# Fitting a nanobody to the helices of an L7Ae-like protein

How do you grip a surface that is oily and charged at once? Our target, a 50S ribosomal protein L7Ae-like protein from Eubacteriales, presents helices in which phenylalanine and leucine sit among lysine, arginine and polar side chains. A binder has to cover the hydrophobic parts while leaving the polar groups with partners or access to water.

Here is the target: MEQRLRHPTDRVVGVKQVLRAVRDGKATRVFLCKDADEFLYRQVESLCQEKRVPLQIMDSMKELGKLCLVGVDTAAAALLK

And here is our starting nanobody: DVQLVESGGGSVQAGGSLRLSCAASGRISDYDAMAWFRQAPGKEREFVVAINWRIDYISYADSVKGRFTISVDNAKDTVYLQMNSLKPEDTAVYYCAAINITPDGSGYDAYWGLGTQVTVSS

Computed backbone of the complex, before any changes:
């Protein structure tokens, strides 16, 4: 699961892109960091619950950014169908 | 930058209803989302509800779900919050916000209104 985060064609990174992917039924799993801002966290969590997309809680934005091989802290990422 | 003015606050007995308005000086549809937050004395400002134009989704805080409803009048650039079944715990200053999520999606910019007081008595 997490190894696919390394591949840009298999995933999207960032709350905006994650929300769009979940809305459009393109996300198979979402990773959401517990240290993300509460507003952003709530947006992702609520939409995943509504759309019944599996949600995995991550400990830190720094680690999720590393898993996705991006140079910034990352609040959420999603694997694509 | 948009200016936001809330109105409609007041005092009400528990179980009652209030309707808040948020008048914007610019096009509310130009933002990613419009939201209501609230702040009770001695507490951090907390999320209440947001309507997100980019994903066509309304998200509510668990504490208000089923009791509060957000709505918009795009022609008037005005956002509303209908608050039903009010509880003393809903006592707070309510703030309207226009929100743009940052391009990297790790944060957001918010433009805050001045706030309107809601007081719910037992």
């Amino acid at each position: 699961m997490e190894q696919r985060l390394r591949h840009p064609t298999d995933r999207v990174v960032g709350v905006k892109q994650v929300l769009r992917a979940v809305r459009d039924g393109k996300a198979t799993r979402v990773f959401l960091c517990k240290d993300a801002d509460e507003f952003l966290y709530r947006q992702v969590e609520s939409l995943c619950q509504e759309k019944r997309v599996p949600l995995q809680i991550m400990d830190s934005m720094k680690e999720l950014g590393k898993l996705c091989l991006v140079g910034v802290d990352t609040a959420a990422a999603a694997l694509l169908k | 930058d948009v200016q936001l003015v809330e109105s409609g606050g007041g005092s009400v007995q528990a179980g009652g209803s209030l309707r808040l308005s948020c008048a914007a000086s610019g096009r509310i549809s130009d933002y990613d989302a419009m939201a209501w937050f609230r702040q009770a004395p001695g507490k951090e400002r907390e999320f209440v509800v947001a309507i997100n134009w980019r994903i066509d989704y309304i998200s509510y805080a668990d504490s208000v779900k089923g009791r509060f409803t957000i709505s918009v009048d795009n022609a008037k650039d005005t956002v509303y919050l209908q608050m039903n079944s009010l509880k003393p715990e809903d006592t707070a200053v309510y703030y309207c916000a226009a929100i743009n999520i940052t391009p990297d999606g790790s944060g957001y910019d918010a433009y805050w209104g001045l706030g309107t007081q809601v007081t719910v008595s037992s």

We number sequentially along each chain, without an antibody scheme. All structures and binding changes here come from computational prediction, and none is measured. Each step makes a replacement in the parent, the best design so far.

## Y108G

We begin in the binder's CDR3 loop, where Tyr108 lies against the target's Asp37, Phe39 and Leu40. Once Y108G is made, the predicted interaction is undermined. The variant cannot be placed reliably, so we can only infer the reason: glycine removes a broad ring from a hydrophobic patch and may loosen the loop.

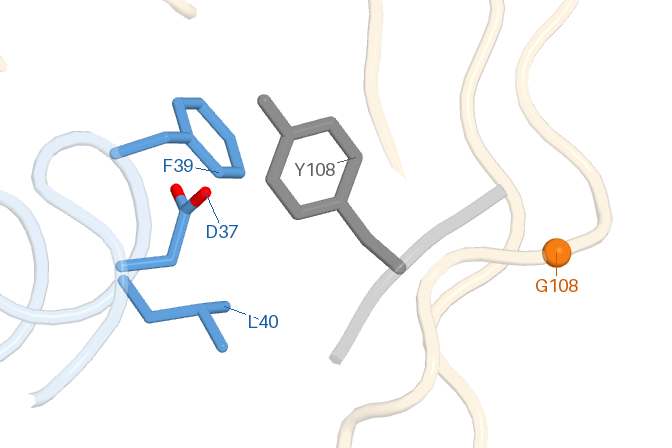
Y108G laid onto the parent's pose near Asp37, Phe39 and Leu40, with the old side chain gray, the new one orange and target residues blue. Each close-up shows one of several predicted models, with close polar atoms joined by dashes; the text follows the consensus of the predictions, so the two can differ.

## I101L

Also in CDR3, Ile101 touches the target's Lys16 and Leu40 and makes a backbone hydrogen bond to Lys16. With I101L, predicted binding stays put. Leucine retains only the packing against Lys16, but its equal size and oiliness may be enough. We keep isoleucine.

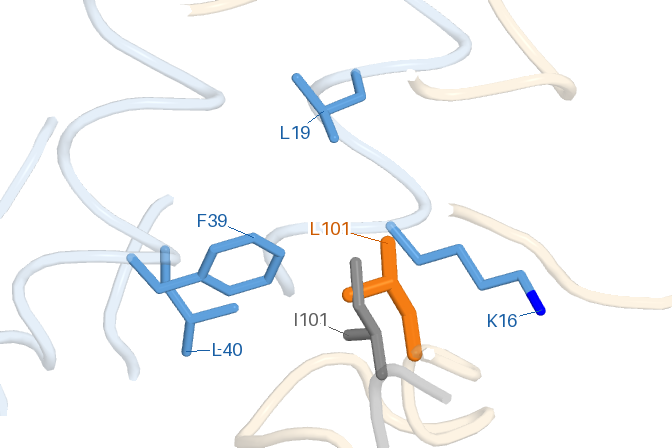
I101L beside target Lys16, Leu19, Phe39 and Leu40.

## I99V

The binder's Ile99, in the same loop, rests on target Phe39. The I99V variant's predicted engagement remains steady. Valine still reaches the ring, so the missing carbon seems dispensable. The parent stands.

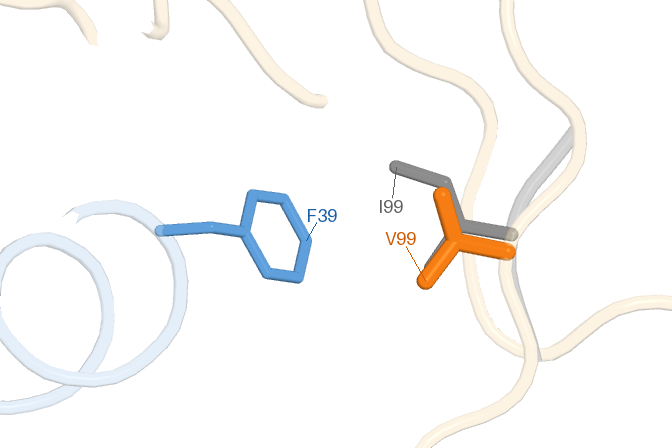
I99V beside target Phe39.

## D32N

Over in CDR1, Asp32 forms a salt bridge with the target's Lys16. When we introduce D32N, modelled binding worsens. No trustworthy pose emerges. Asparagine keeps the shape and drops the charge, but without a structure we cannot pin the loss on that.

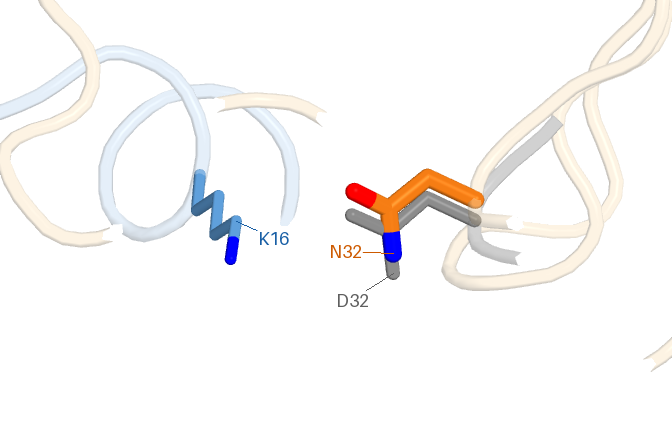
D32N beside target Lys16.

## S106R

Ser106, in CDR3, hydrogen-bonds to the backbone of Asp73 in a target loop. S106R has essentially no effect on predicted binding. Arginine gives up that bond and leans on the target's Val72, which suggests an accommodating position. Serine stays.

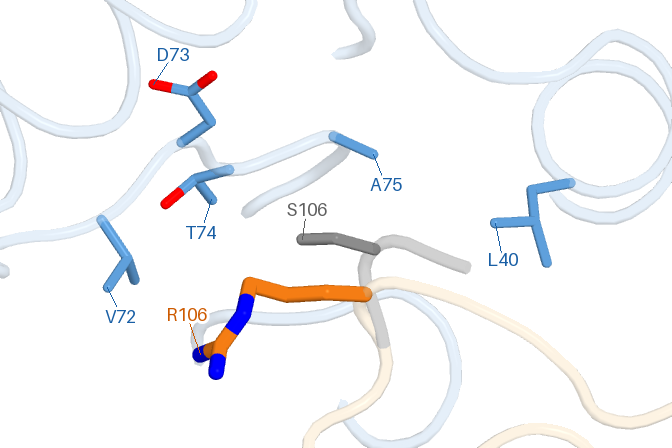
S106R near target Val72, Asp73, Thr74 and Ala75.

## D32Y

Back to the binder's Asp32 and its salt bridge with Lys16. The D32Y variant is predicted to bind about as well as the parent. Tyrosine lies along the lysine. Elsewhere, the binder's Tyr57 and Ser106 gain hydrogen bonds, while its Asp62 loses a salt bridge to target Arg42. These changes may cancel, and we retain aspartate.

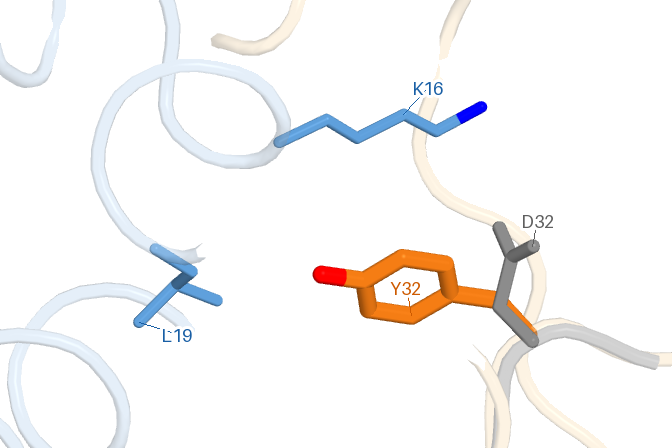
D32Y beside target Lys16 and Leu19.

## I55Y

Now to CDR2, where Ile55 touches the target's Leu19, Arg23 and Leu47. Once I55Y is made, the modelled interaction is strengthened. Tyrosine keeps Leu19 and Arg23 and trades Leu47 for Arg20, while the binder's neighboring Tyr57 gains hydrogen bonds to Gln43. An aromatic face plausibly suits this helix, since it can lie against both leucine and the flat, charged ends of arginines. This becomes the parent.

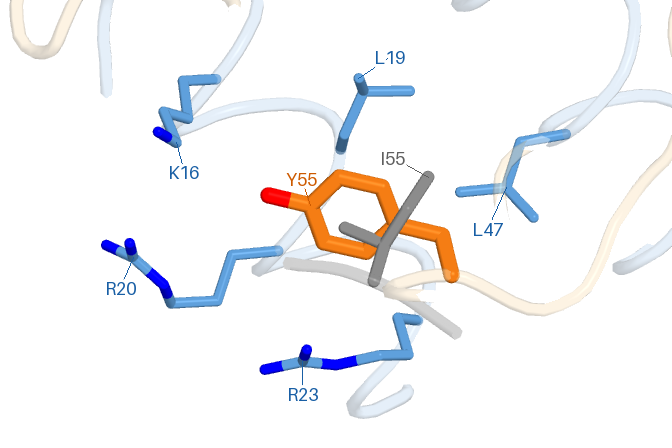
I55Y among target Lys16, Leu19, Arg20, Arg23 and Leu47.

## S106A

In this parent, the binder's Ser106 only grazes target Leu40. With S106A, predicted binding holds. Alanine makes no consistent contact, so the hydroxyl apparently contributes little. We leave serine in place.

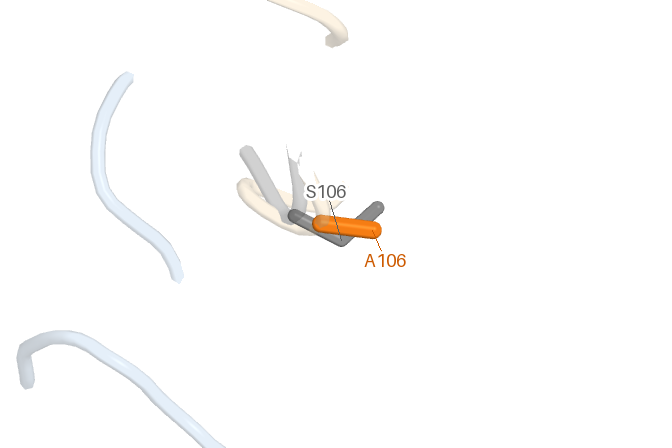
S106A, with no target residue close enough to draw.

## I101R

Recall that the binder's Ile101 sits against Lys16 and Leu40, with a backbone hydrogen bond to Lys16. The I101R variant's predicted engagement falls sharply. The model finds no convincing arrangement for the complex. A long, positive side chain probably fits badly between a lysine and a hydrophobic patch.

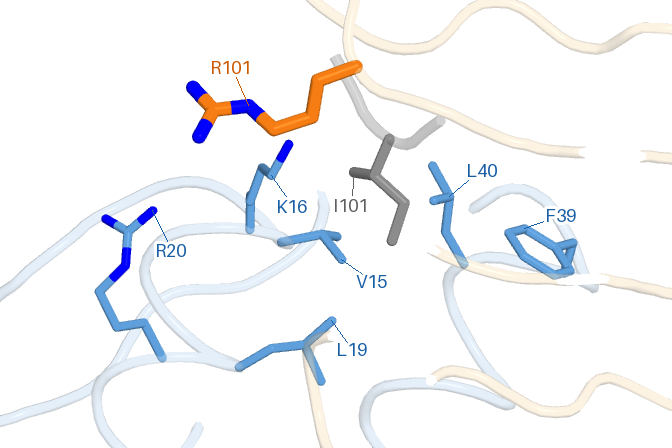
I101R laid onto the parent's pose near target Val15, Lys16, Phe39 and Leu40.

## Y57F

In CDR2, Tyr57 covers the target's Gln43, Ser46 and Leu47 and hydrogen-bonds to Gln43. Y57F improves predicted binding. Phenylalanine covers the same residues without hydrogen bonding, and the binder's Ile101 now reaches Phe39. Why would losing a hydroxyl help? Burying a polar group costs its bonds to water, and its bonds to the target may not have repaid that cost. We carry Y57F forward alongside I55Y.

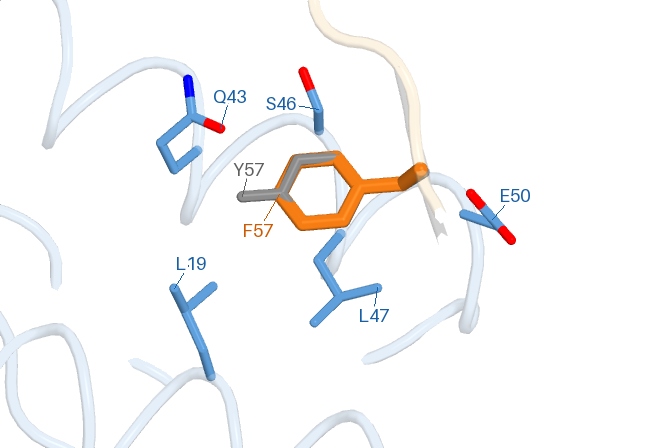
Y57F beside target Gln43, Ser46, Leu47 and Glu50.

## D32N on I55Y+Y57F

The binder's Asp32 still pairs with Lys16 in this parent. The D32N variant is predicted to be a weaker binder. Asparagine only brushes the lysine. It is tempting to blame the missing salt bridge, but tyrosine lacked it too and was tolerated.

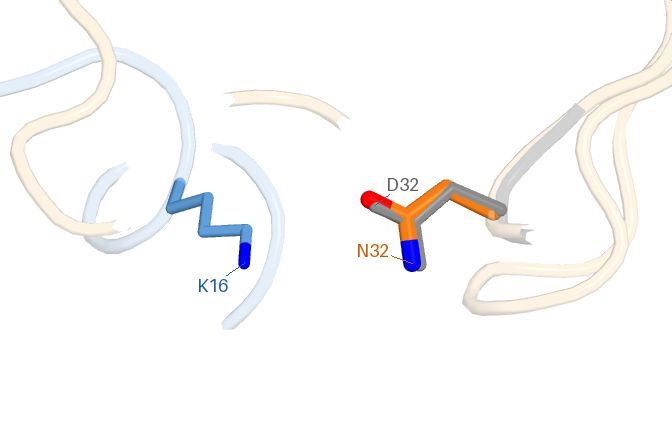
D32N beside target Lys16.

## D32G

Next, glycine takes the place of that same salt-bridging aspartate. Once D32G is made, the modelled interaction is preserved. Glycine has no lasting target contact, and the binder's Ser59 shifts its hydrogen bonding from Gln43 to Ser46 and the Arg42 backbone. So the salt bridge appears dispensable, and the contacts leave asparagine's penalty unexplained. The parent is unchanged.

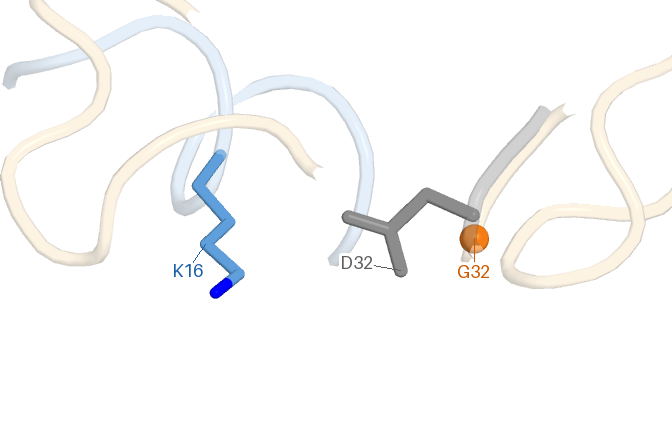
D32G beside target Lys16.

## I101T

The binder's Ile101 now spans Lys16, Phe39 and Leu40. With I101T, predicted binding goes down. Threonine keeps the packing and backbone hydrogen bond with Lys16 but loses Phe39 and Leu40. It is both smaller and more polar, and either could matter.

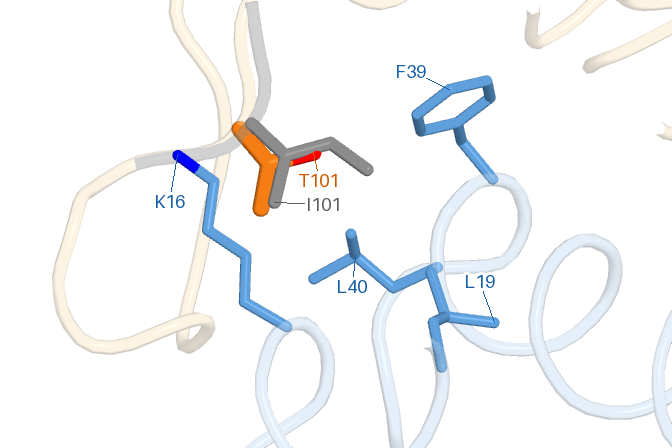
I101T near target Lys16, Phe39 and Leu40.

## I101V

Valine has threonine's shape without the hydroxyl, and it replaces the same isoleucine between Lys16, Phe39 and Leu40. The I101V variant's predicted engagement fades. It too keeps only Lys16, so polarity alone cannot explain threonine. Leucine was tolerated in an earlier parent even without Leu40, which points to overall hydrophobic bulk more than any particular contact.

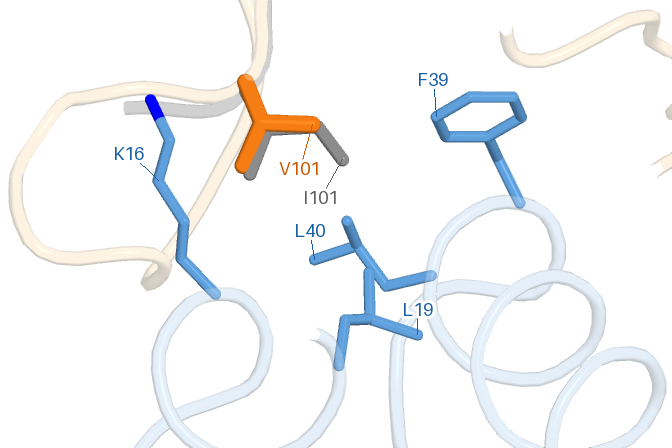
I101V near target Lys16, Phe39 and Leu40.

## I99L

We return to the binder's Ile99, resting on Phe39. With I99L, computed binding holds. Leucine maintains the contact, while the binder's Ala33 meets Phe39 and its Asn52 hydrogen-bonds to Gln43, for no net gain. Exact branching seems unimportant here, and isoleucine stays.

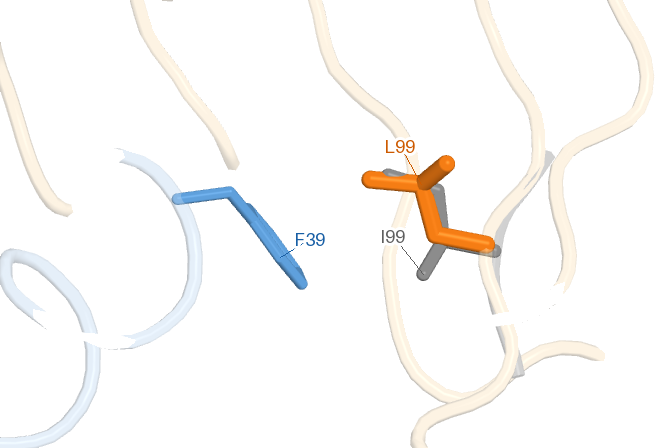
I99L beside target Phe39.

## Y108H

The binder's Tyr108 still covers Asp37, Phe39 and Leu40. Y108H impairs predicted binding. Histidine adds a hydrogen bond to Asp37 but loses Leu40, and the pose shifts, separating the binder's Phe37 from Phe39 and its Asp32 from Lys16. Together with glycine, this suggests that a large, mostly nonpolar ring helps seat the nanobody.

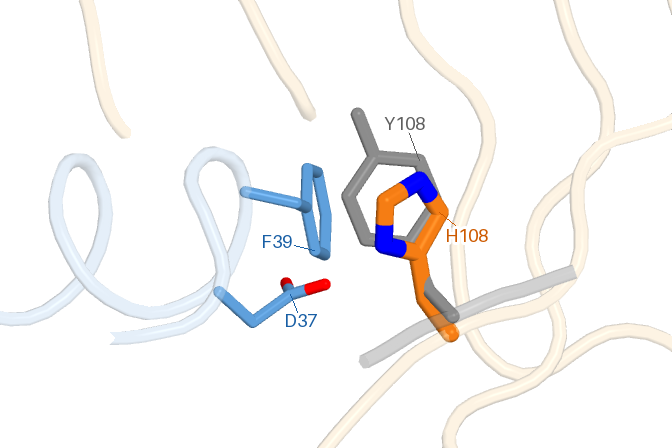
Y108H near target Asp37 and Phe39, with the parent laid onto the new pose.

## F57W

In CDR2, Phe57 lies over the target's Gln43, Ser46 and Leu47. The F57W variant is predicted to be a far weaker binder. Tryptophan hydrogen-bonds to Ser46 and reaches Glu50, but it leaves Gln43, and the binder's Ile101 loses Phe39. The larger ring may fit poorly enough to disturb packing elsewhere.

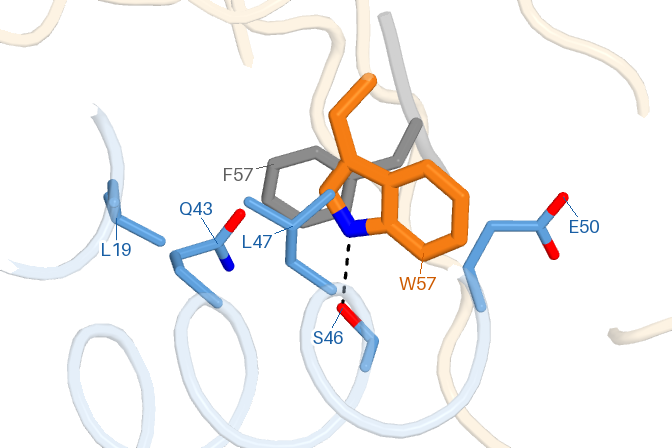
F57W beside target Gln43, Ser46, Leu47 and Glu50.

## A33F

In CDR1, Ala33 makes only glancing contact with target Phe39. Once A33F is made, the predicted interaction is strengthened. The new ring presses against Phe39 and Gln43, probably filling space that a methyl group left open. We keep it.

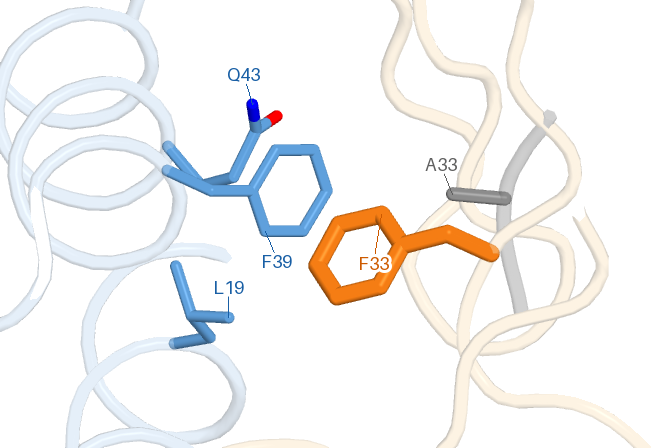
A33F beside target Leu19, Phe39 and Gln43.

## The resulting design

The best design overall is A33F+I55Y+Y57F. It is predicted to bind far better than the starting nanobody, with moderate confidence in the modelled interface.

Here is its sequence: DVQLVESGGGSVQAGGSLRLSCAASGRISDYDFMAWFRQAPGKEREFVVAINWRYDFISYADSVKGRFTISVDNAKDTVYLQMNSLKPEDTAVYYCAAINITPDGSGYDAYWGLGTQVTVSS

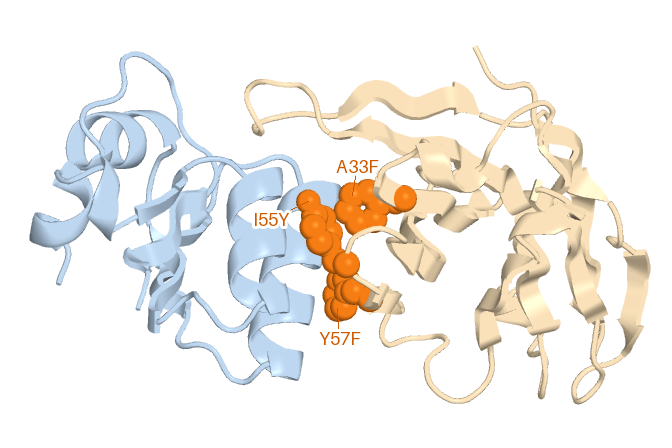
The final complex, with the target pale blue, the binder pale orange and the changed side chains as orange spheres.

## What this target wants

The predictions favor a hydrophobic enclosure around the target's Phe39 and Leu40. The binder supplies it with Phe33, Tyr108, Ile99 and Ile101, joined by Phe37, Phe47 and Ala50, which we never varied. Position 108 seems to need a large ring, and 101 a nonpolar side chain of isoleucine's or leucine's size. Position 99 accepts valine, leucine or isoleucine.

In CDR2, the predictions favor tyrosine at 55, against the target's Leu19, Arg20 and Arg23, and phenylalanine at 57, over Gln43, Ser46 and Leu47. Polar contacts seem more negotiable: binder position 106 tolerates alanine or arginine, and 32 tolerates tyrosine or glycine.

They argue against asparagine at 32, tryptophan at 57, glycine or histidine at 108, and a smaller or positively charged side chain at 101. On this surface, the modelled binding tends to reward well-fitted packing over an extra hydrogen bond.